Redesigning a nanobody against the GTP-binding protein EngB

The target is EngB from Similichlamydia, possibly a single domain of it: MYNLSSLFGEIRKVCDTLSPLEDERLTRHLKKPKIVLLGRSNVGKSTLLNRLCGQQLVRSSKTPGSSQAFSVFTLGHSTLLIDTPGYGFTKAPLKQKEKWTRAWNRYLDTDDPTRIFLLLIDSKVGPKEQDLASLHWLQAKQIPFLLALTKCDRSTQRERKQWDTIWLSLDIPKASILPCSIKDASSWKRLRQAIGQTLSEVLHATH

The binder is a nanobody that starts as: DVQLQASGGGSVQAGGSLRLSCVASQNVFDLRSMGWYRQVPGSQRERVALIDDGDDGEAGSVEGRFTISRDNAKNSIYLQMNNLKPEDSAVYYCRATKRRQYWGQGTQVTVSS

This is the structural model for those sequences.
Amino acid sequence: MYNLSSLFGEIRKVCDTLSPLEDERLTRHLKKPKIVLLGRSNVGKSTLLNRLCGQQLVRSSKTPGSSQAFSVFTLGHSTLLIDTPGYGFTKAPLKQKEKWTRAWNRYLDTDDPTRIFLLLIDSKVGPKEQDLASLHWLQAKQIPFLLALTKCDRSTQRERKQWDTIWLSLDIPKASILPCSIKDASSWKRLRQAIGQTLSEVLHATH
Amino acid sequence: DVQLQASGGGSVQAGGSLRLSCVASQNVFDLRSMGWYRQVPGSQRERVALIDDGDDGEAGSVEGRFTISRDNAKNSIYLQMNNLKPEDSAVYYCRATKRRQYWGQGTQVTVSS
């Protein structure tokens, strides 16, 4: 089992980049296991990180292009955390959106066996078209991922169950679907454990 | 990572039974889900049974005629198929999910009338 206490240590920013596999500032981190955060804008990413790590990410908004880029952090001593811009409607300039899309596609097309994805989906709203496209793509590429169902304190069990048919149709195991609630501390423990297990599986497979 | 070996297929008359086996290269407790799928030429694979932690038999058990089970001591999952019909003829594949989805090579089931 991956050591959970060392996994969720201090978060320190390294850089913003369009080329996380090629950026010289990341050379010494290239083989570290990576947690890639993905989801729609306002899905609850900040709350999730606060509950997992006691910290929140700060993206530089003053650097041209940084709002539409990968933000790369070290997590403890052994792991990278890669934050992506929330997808969905955005007011970013079209040229900036196009740069991001090309960088994103290049990142996804490059094989990196050390990464896992954490896809955040609002438990009441459910999966939207961009979420489903991401899931289909992750499945087709066989990239390990977990679903964090966010804001479960704001949804009912009936509202959440309406999505179960979709998860089942995509063959997503229940163990990979982690409901998260600010009213349920054990939900965050289960998410931490699932992340640690998935990283352990990736590390074992890469050697 | 996970290698799956499916076996137990063959020819059987309608109304008969078969039990398919799938041996995993690692402990089946370490797998997140396990299932059986079937495919006839020209069609998409169809899930016929699933084990996903904490659940009873999965929907799509083919009119209640198919039952999935596992034996952790033998690192195996099974598909018990009863009251077989000619339309059940297909190649049957086992699948397991851990960090990825892993598939067995398939085993042919042929049901004659």

All structures and binding effects described here come from computation, not from measurement. Residues are numbered sequentially along each chain, without an antibody numbering scheme. The binder has 113 residues, so every higher number belongs to the target.

The site centers on a target loop carrying D171 and P173, flanked by helical residues L168 and K174. The binder's CDR1 lies against P173, CDR2 meets K174, and framework residues Y37 and R47 hold D171. CDR3 reaches from this loop to target Q142, P144 and the helix bearing E201 and V202. Each variant is built on the best design so far, initially the starting sequence.

The first variant is S33→I/L50→F/R95→K/K98→R. In the binder, S33 rests on target P173, L50 grazes L168, R95 forms a salt bridge with D171, and K98 lies against E201. Compared with the starting design, the variant is predicted to bind more weakly, and it is dropped. It cannot be placed reliably on the target, and no single replacement can be blamed.

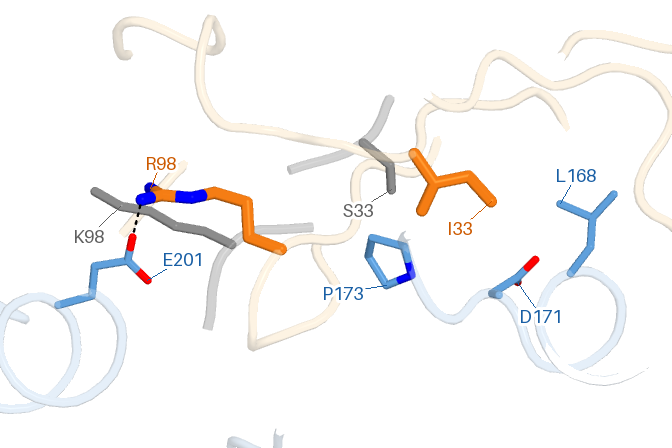
S33→I and K98→R near target L168, D171, P173 and E201, with old side chains gray, new ones orange and target residues blue. These views use one predicted model apiece and draw its polar contacts as dashes; some don't hold up in repeat predictions, and the text doesn't count them.

Next comes R32→A/K98→Y/R99→M. All three original residues contact target E201, R32 through a salt bridge. R32 also hydrogen-bonds to S176 and T198, while R99 lies across P144, V202 and A205. The binder bearing these replacements is expected to engage the target far less tightly than the starting design. No dependable pose emerges, but removing so much positive charge around a glutamate is a plausible cause.

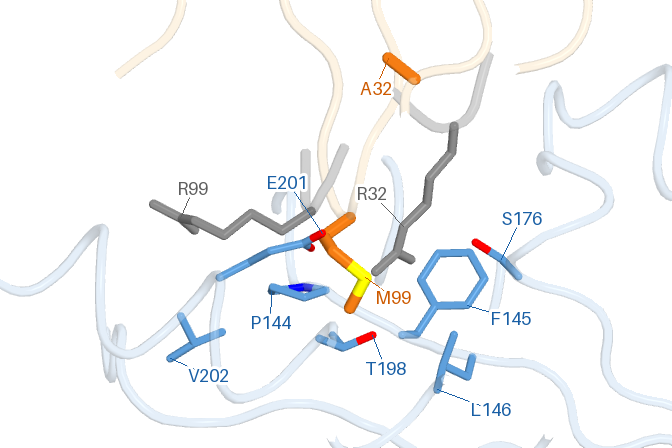
R99→M and R32→A, laid onto the earlier pose, near target P144, S176, T198 and E201.

R32→H/T97→V/K98→R/R100→E changes R32 and K98 again, along with T97, which sits on target P173, and R100, which touches Q142. After these replacements, the binder is predicted to bind far more loosely. Its placement is uncertain, so contacts cannot explain the loss.

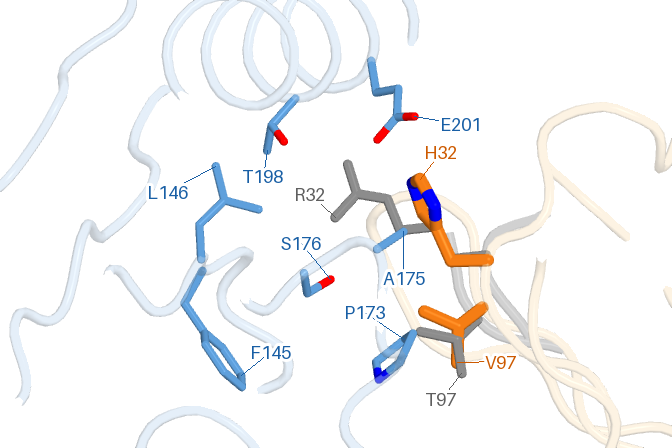
R32→H and T97→V, laid onto the earlier pose, near target P173, A175, S176 and E201.

K98→N alone changes the lysine lying against target E201. Computed binding is greatly impaired, with no trustworthy pose. A short, neutral asparagine probably lacks the reach and charge that suit lysine to this acidic neighbor.

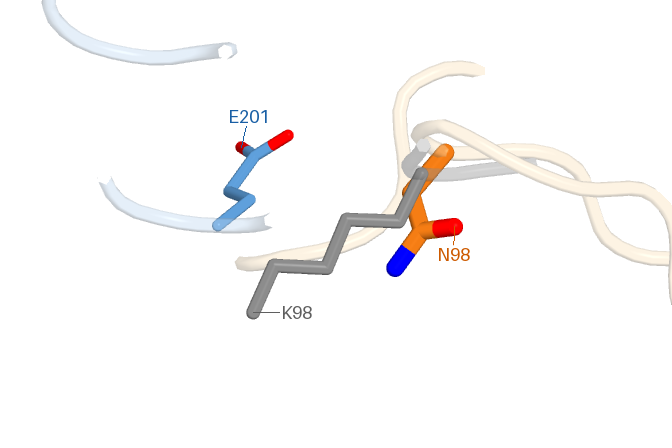
K98→N beside target E201.

S33→I now appears by itself, replacing the serine on target P173. Against the starting design, this variant is modelled as binding much more weakly. Its pose is unresolved, though a nonpolar side chain that branches close to the backbone may fit poorly against the target loop.

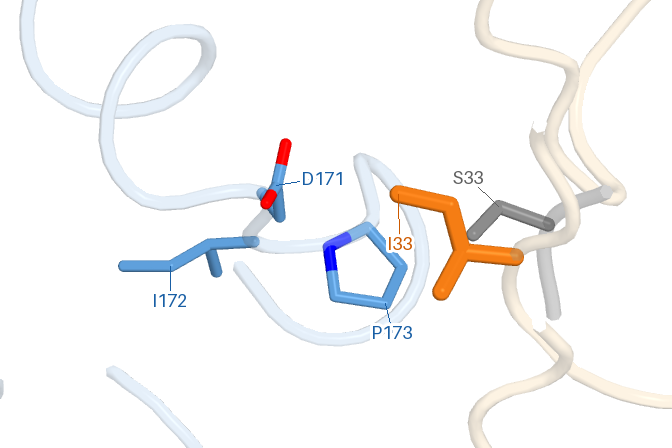
S33→I beside target D171, I172 and P173.

R100→L replaces the CDR3 arginine that touches target Q142. The binder bearing it is predicted to engage the target far more tightly, and becomes the best design so far.

The pose shifts. L100 settles against target P144, E201 and V202, and its backbone hydrogen-bonds to E201. Binder R99 gains contact with A194 and hydrogen bonds to Q197 and the A175 backbone, while R32 gives up P173 and its hydrogen bonds to S176 and T198. Leucine probably suits the nonpolar proline and valine better than a charged arginine does, letting CDR3 seat along the helix.

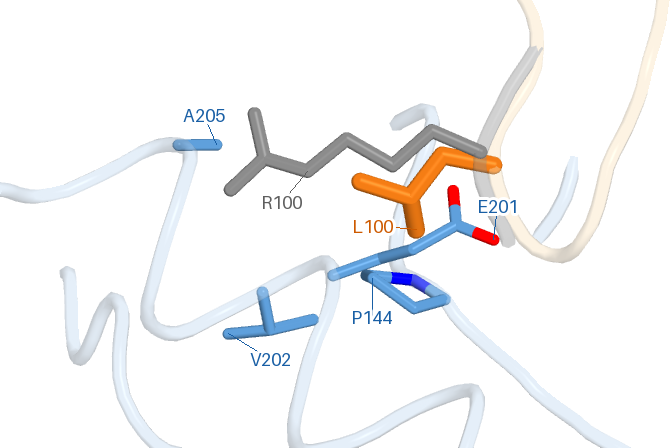
R100→L, with the old binder laid onto the new pose, near target P144, E201, V202 and A205.

On this background comes F29→S/S33→Q/D52→E/G57→Y. Binder F29 and G57 make no lasting target contact, S33 touches P173, and D52 touches P173 and K174, hydrogen-bonding to the K174 backbone. After these replacements, the binder is expected to bind tighter, and all four are carried forward.

Q33 and E52 keep their predecessors' contacts, S29 stays out of the interface, and Y57 reaches target L168. Binder R95 trades its D171 salt bridge for a hydrogen bond to that residue's backbone, and D1 and Q101 gain hydrogen bonds to T206 and Q139, respectively. An aromatic ring against leucine could help, but its share cannot be separated from the rest.

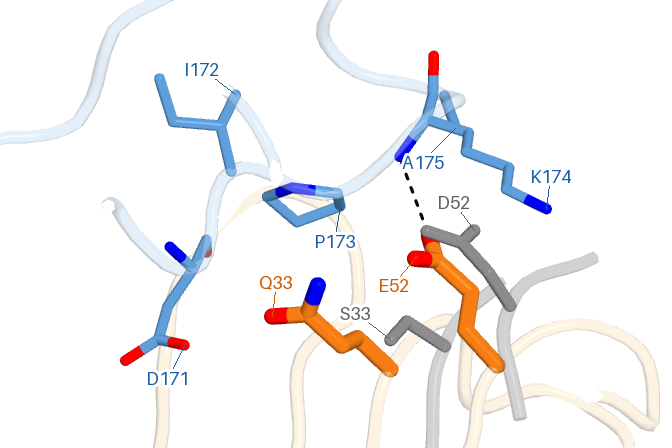
D52→E and S33→Q near target D171, I172, P173 and K174.

T97→K replaces the threonine resting on target P173. Predicted binding is severely impaired, so T97 stays. The lysine still touches P173, but the hydrogen bonds just gained by binder D1, R95 and Q101 disappear. A long, charged side chain here may disturb the fit of its neighbors.

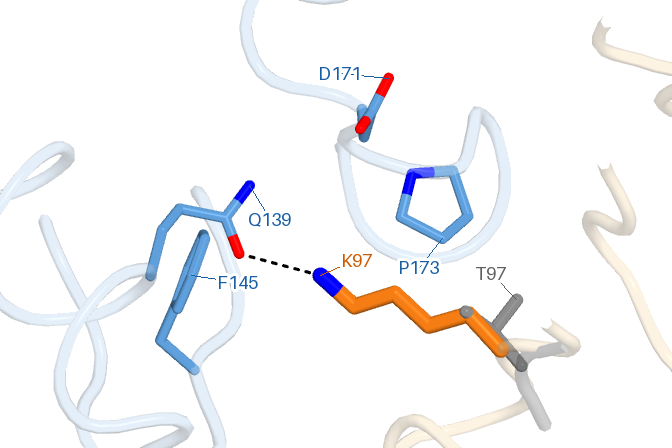
T97→K among target Q139, F145, D171 and P173.

Q101→E alters a glutamine that hydrogen-bonds to target Q139 and leans on Q142. The variant and the best design so far are predicted to bind about equally, and it is not adopted. E101 only brushes Q142, and both the Q139 bond and the bond from binder D1 to T206 are lost. These hydrogen bonds therefore seem to contribute little.

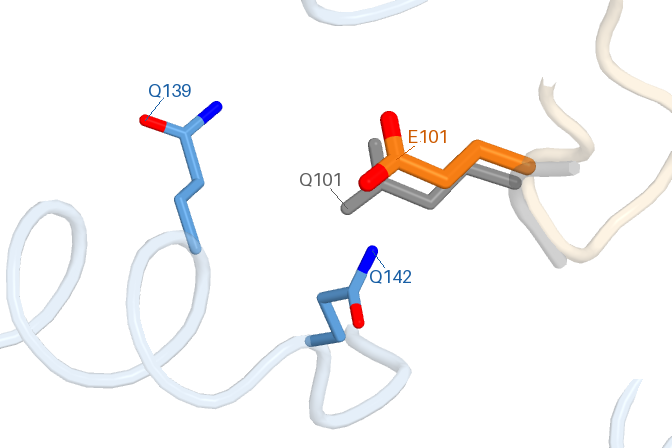
Q101→E beside target Q139 and Q142.

Y102→N replaces a tyrosine that hydrogen-bonds to target E201. In the model, this binder engages the target far less tightly than the best design so far. N102 makes no stable contact, and binder R99 loses its packing against Q197 while gaining some against E201. Asparagine can form hydrogen bonds too, but is probably too short to make this one.

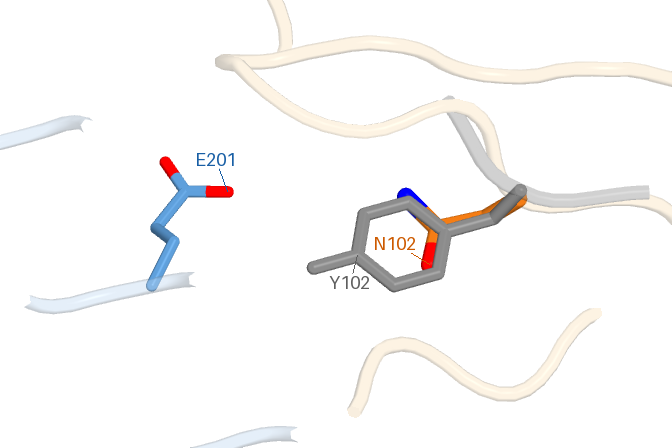
Y102→N beside target E201.

In R32→F/E58→Y/Q101→E, binder R32 by now touches only target A175, E58 has no persistent contact, and Q101 meets Q139 and Q142. After these replacements, the binder is predicted to bind tighter, and becomes the best design so far.

F32 covers both P173 and A175, Y58 stays off the target, E101 skims Q142, and binder R99 gains packing against E201. Since Q101→E alone is neutral, the ring on a nonpolar patch is the likeliest source of the gain, although an indirect effect of Y58 is not excluded.

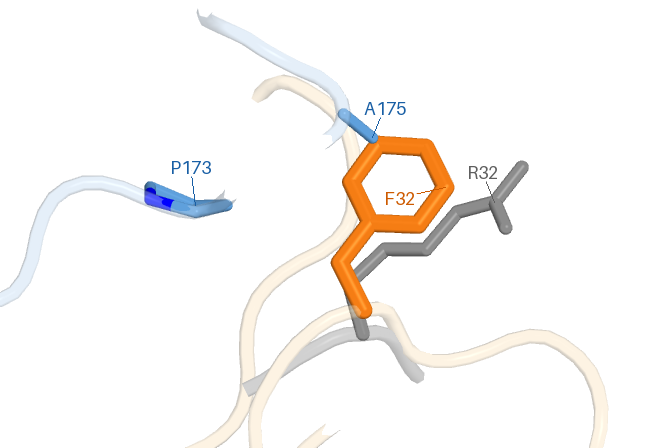
R32→F beside target P173 and A175.

R99→Y changes an arginine that stretches along target A194, Q197, T198 and E201, with hydrogen bonds to Q197, E201 and the A175 backbone. Computed binding is roughly preserved, and R99 is retained. Tyrosine keeps the bonds to Q197 and E201 and lies against L146, A175, A194, Q197 and T198. In this pose, size and hydrogen bonding appear to matter more than positive charge.

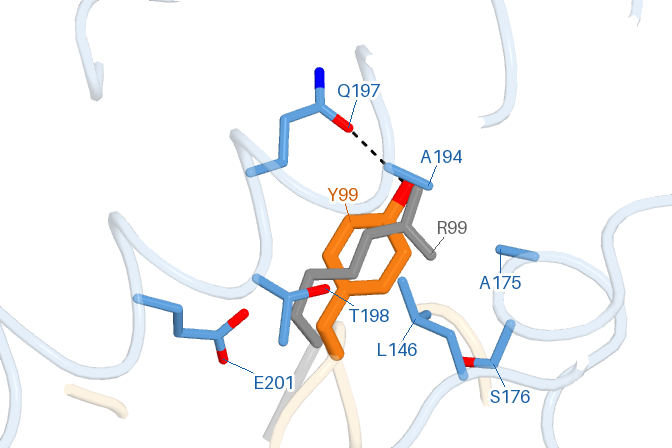
R99→Y among target L146, A175, A194, Q197, T198 and E201.

Next is D53→F/Y57→L/R95→Q/Y102→F. Binder D53 grazes target K174, Y57 rests on L168, R95 bonds to the D171 backbone, and Y102 bonds to E201. Relative to the best design so far, the variant is predicted to bind much more weakly. There is no reliable pose to explain why, though phenylalanine lacks the hydroxyl that presumably links Y102 to E201.

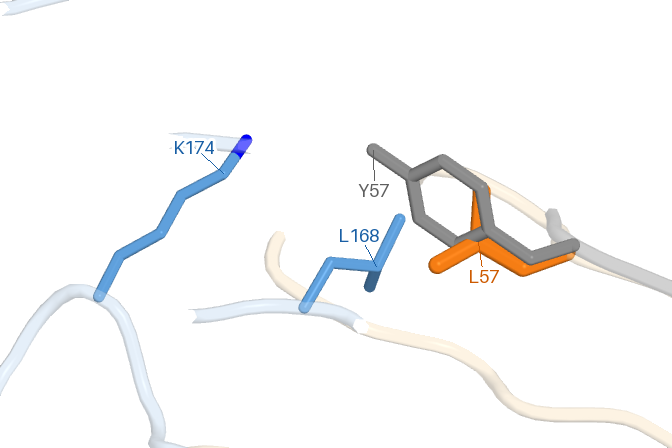
Y57→L, laid onto the earlier pose, near target L168 and K174.

F32→Y/L100→A/Y102→F changes the ring on target P173 and A175, the leucine against P144, E201 and V202, and the tyrosine bonded to E201. This binder is expected to hold the target far less tightly. Y32 keeps the same contacts, but A100 scarcely reaches E201 and F102 loses hold of it. The loss thus probably lies at positions 100 and 102, in unknown proportion.

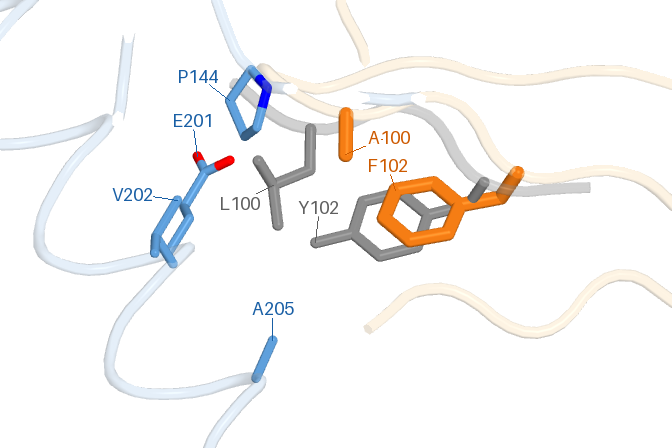
L100→A and Y102→F near target P144, E201, V202 and A205.

R99→L returns to the arginine that spans target A175 and the helix from A194 to E201. After this replacement, the binder is predicted to bind far more loosely. L99 touches only Q197. Binder F32 leaves P173 and A175, and D53 takes over the K174 salt bridge from D55. Leucine apparently lacks the reach and side-chain hydrogen bonding that arginine and tyrosine share.

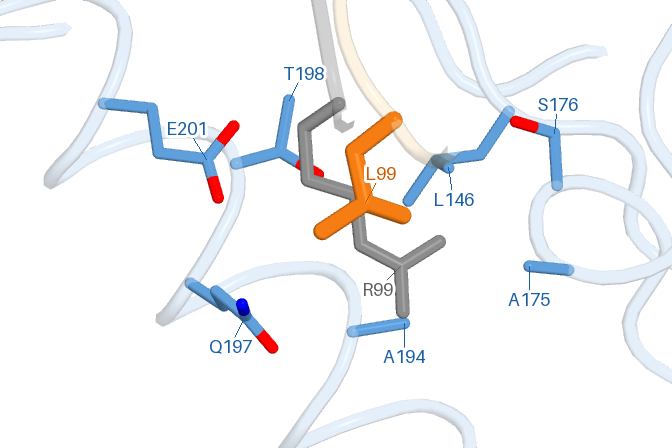
R99→L among target A175, A194, Q197, T198 and E201.

L50→M/D53→N/K98→H/E101→V replaces the lysine on target E201 and three residues with only glancing contacts: L50 with L168 and D171, D53 with K174, and E101 with Q142. Modelled binding is strongly impaired. H98 meets A175 and S176 instead of E201, binder F32 loses its packing, and the R99 backbone loses its bond to E201. Given the result of K98→N, position 98 is a reasonable suspect, though it is not isolated here.

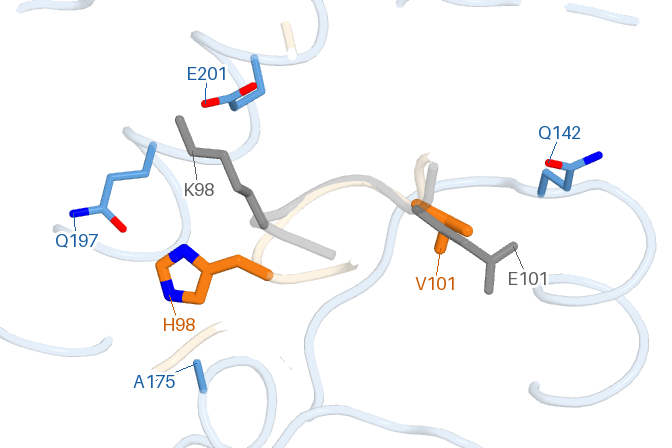
K98→H and E101→V near target Q142, A175, Q197 and E201.

D53→I/R99→Y/L100→R changes the aspartate near target K174, the arginine along the helix, and the leucine on P144 and V202. Against the best design so far, the variant is predicted to bind far more weakly. I53 has no lasting contact, Y99 packs without hydrogen bonds, and R100 only skims P144 and A205. Since R99→Y alone is tolerated, losing L100 is the most likely cause.

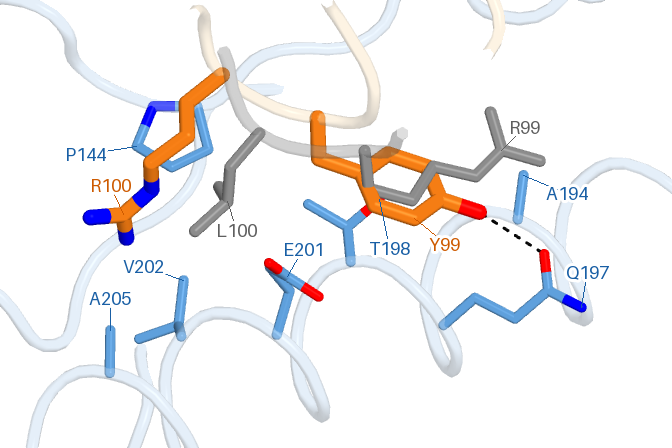
R99→Y and L100→R near target P144, Q197, T198, E201 and V202.

The best design overall carries F29→S/R32→F/S33→Q/D52→E/G57→Y/E58→Y/R100→L/Q101→E. It is predicted to bind far more tightly than the starting design, and its interface is modelled with confidence.

Its sequence is: DVQLQASGGGSVQAGGSLRLSCVASQNVSDLFQMGWYRQVPGSQRERVALIEDGDDYYAGSVEGRFTISRDNAKNSIYLQMNNLKPEDSAVYYCRATKRLEYWGQGTQVTVSS

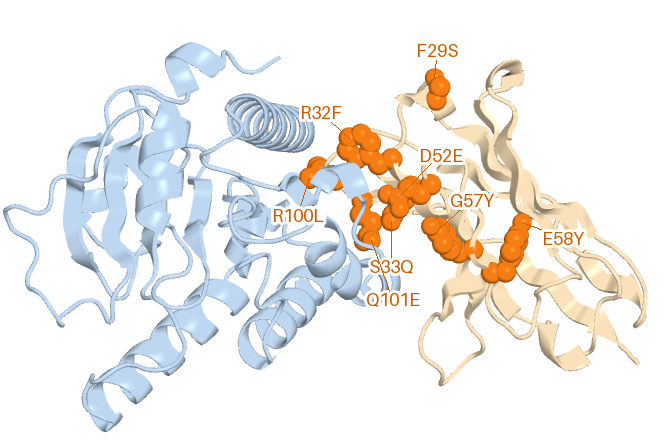
The final complex, with the target pale blue, the binder pale orange and side chains that differ from the start as orange spheres.

The predictions favor a binder whose CDR3 lies along the target helix around E201. The clearest gain comes from leucine at binder position 100, against target P144 and V202. Position 99 needs a long side chain able to hydrogen-bond to Q197, either arginine or tyrosine. K98 and Y102 are favored beside E201, and a compact threonine at 97 against P173, while 101 accepts glutamine or glutamate.

Around the target loop, the favored design has F32 on P173 and A175, Q33 bonding to the I172 backbone, acidic E52 and D55 at K174, and Y57 on L168, with Y37, R47 and R95 holding D171. Support for these is less direct, since each either arrives in a group or is never changed alone.

The predictions argue against isoleucine at binder position 33, lysine at 97, asparagine at 98 or 102, leucine at 99, and arginine or probably alanine at 100. They favor nonpolar side chains where this target offers proline, valine or alanine, and long, polar ones where it offers Q197 and E201.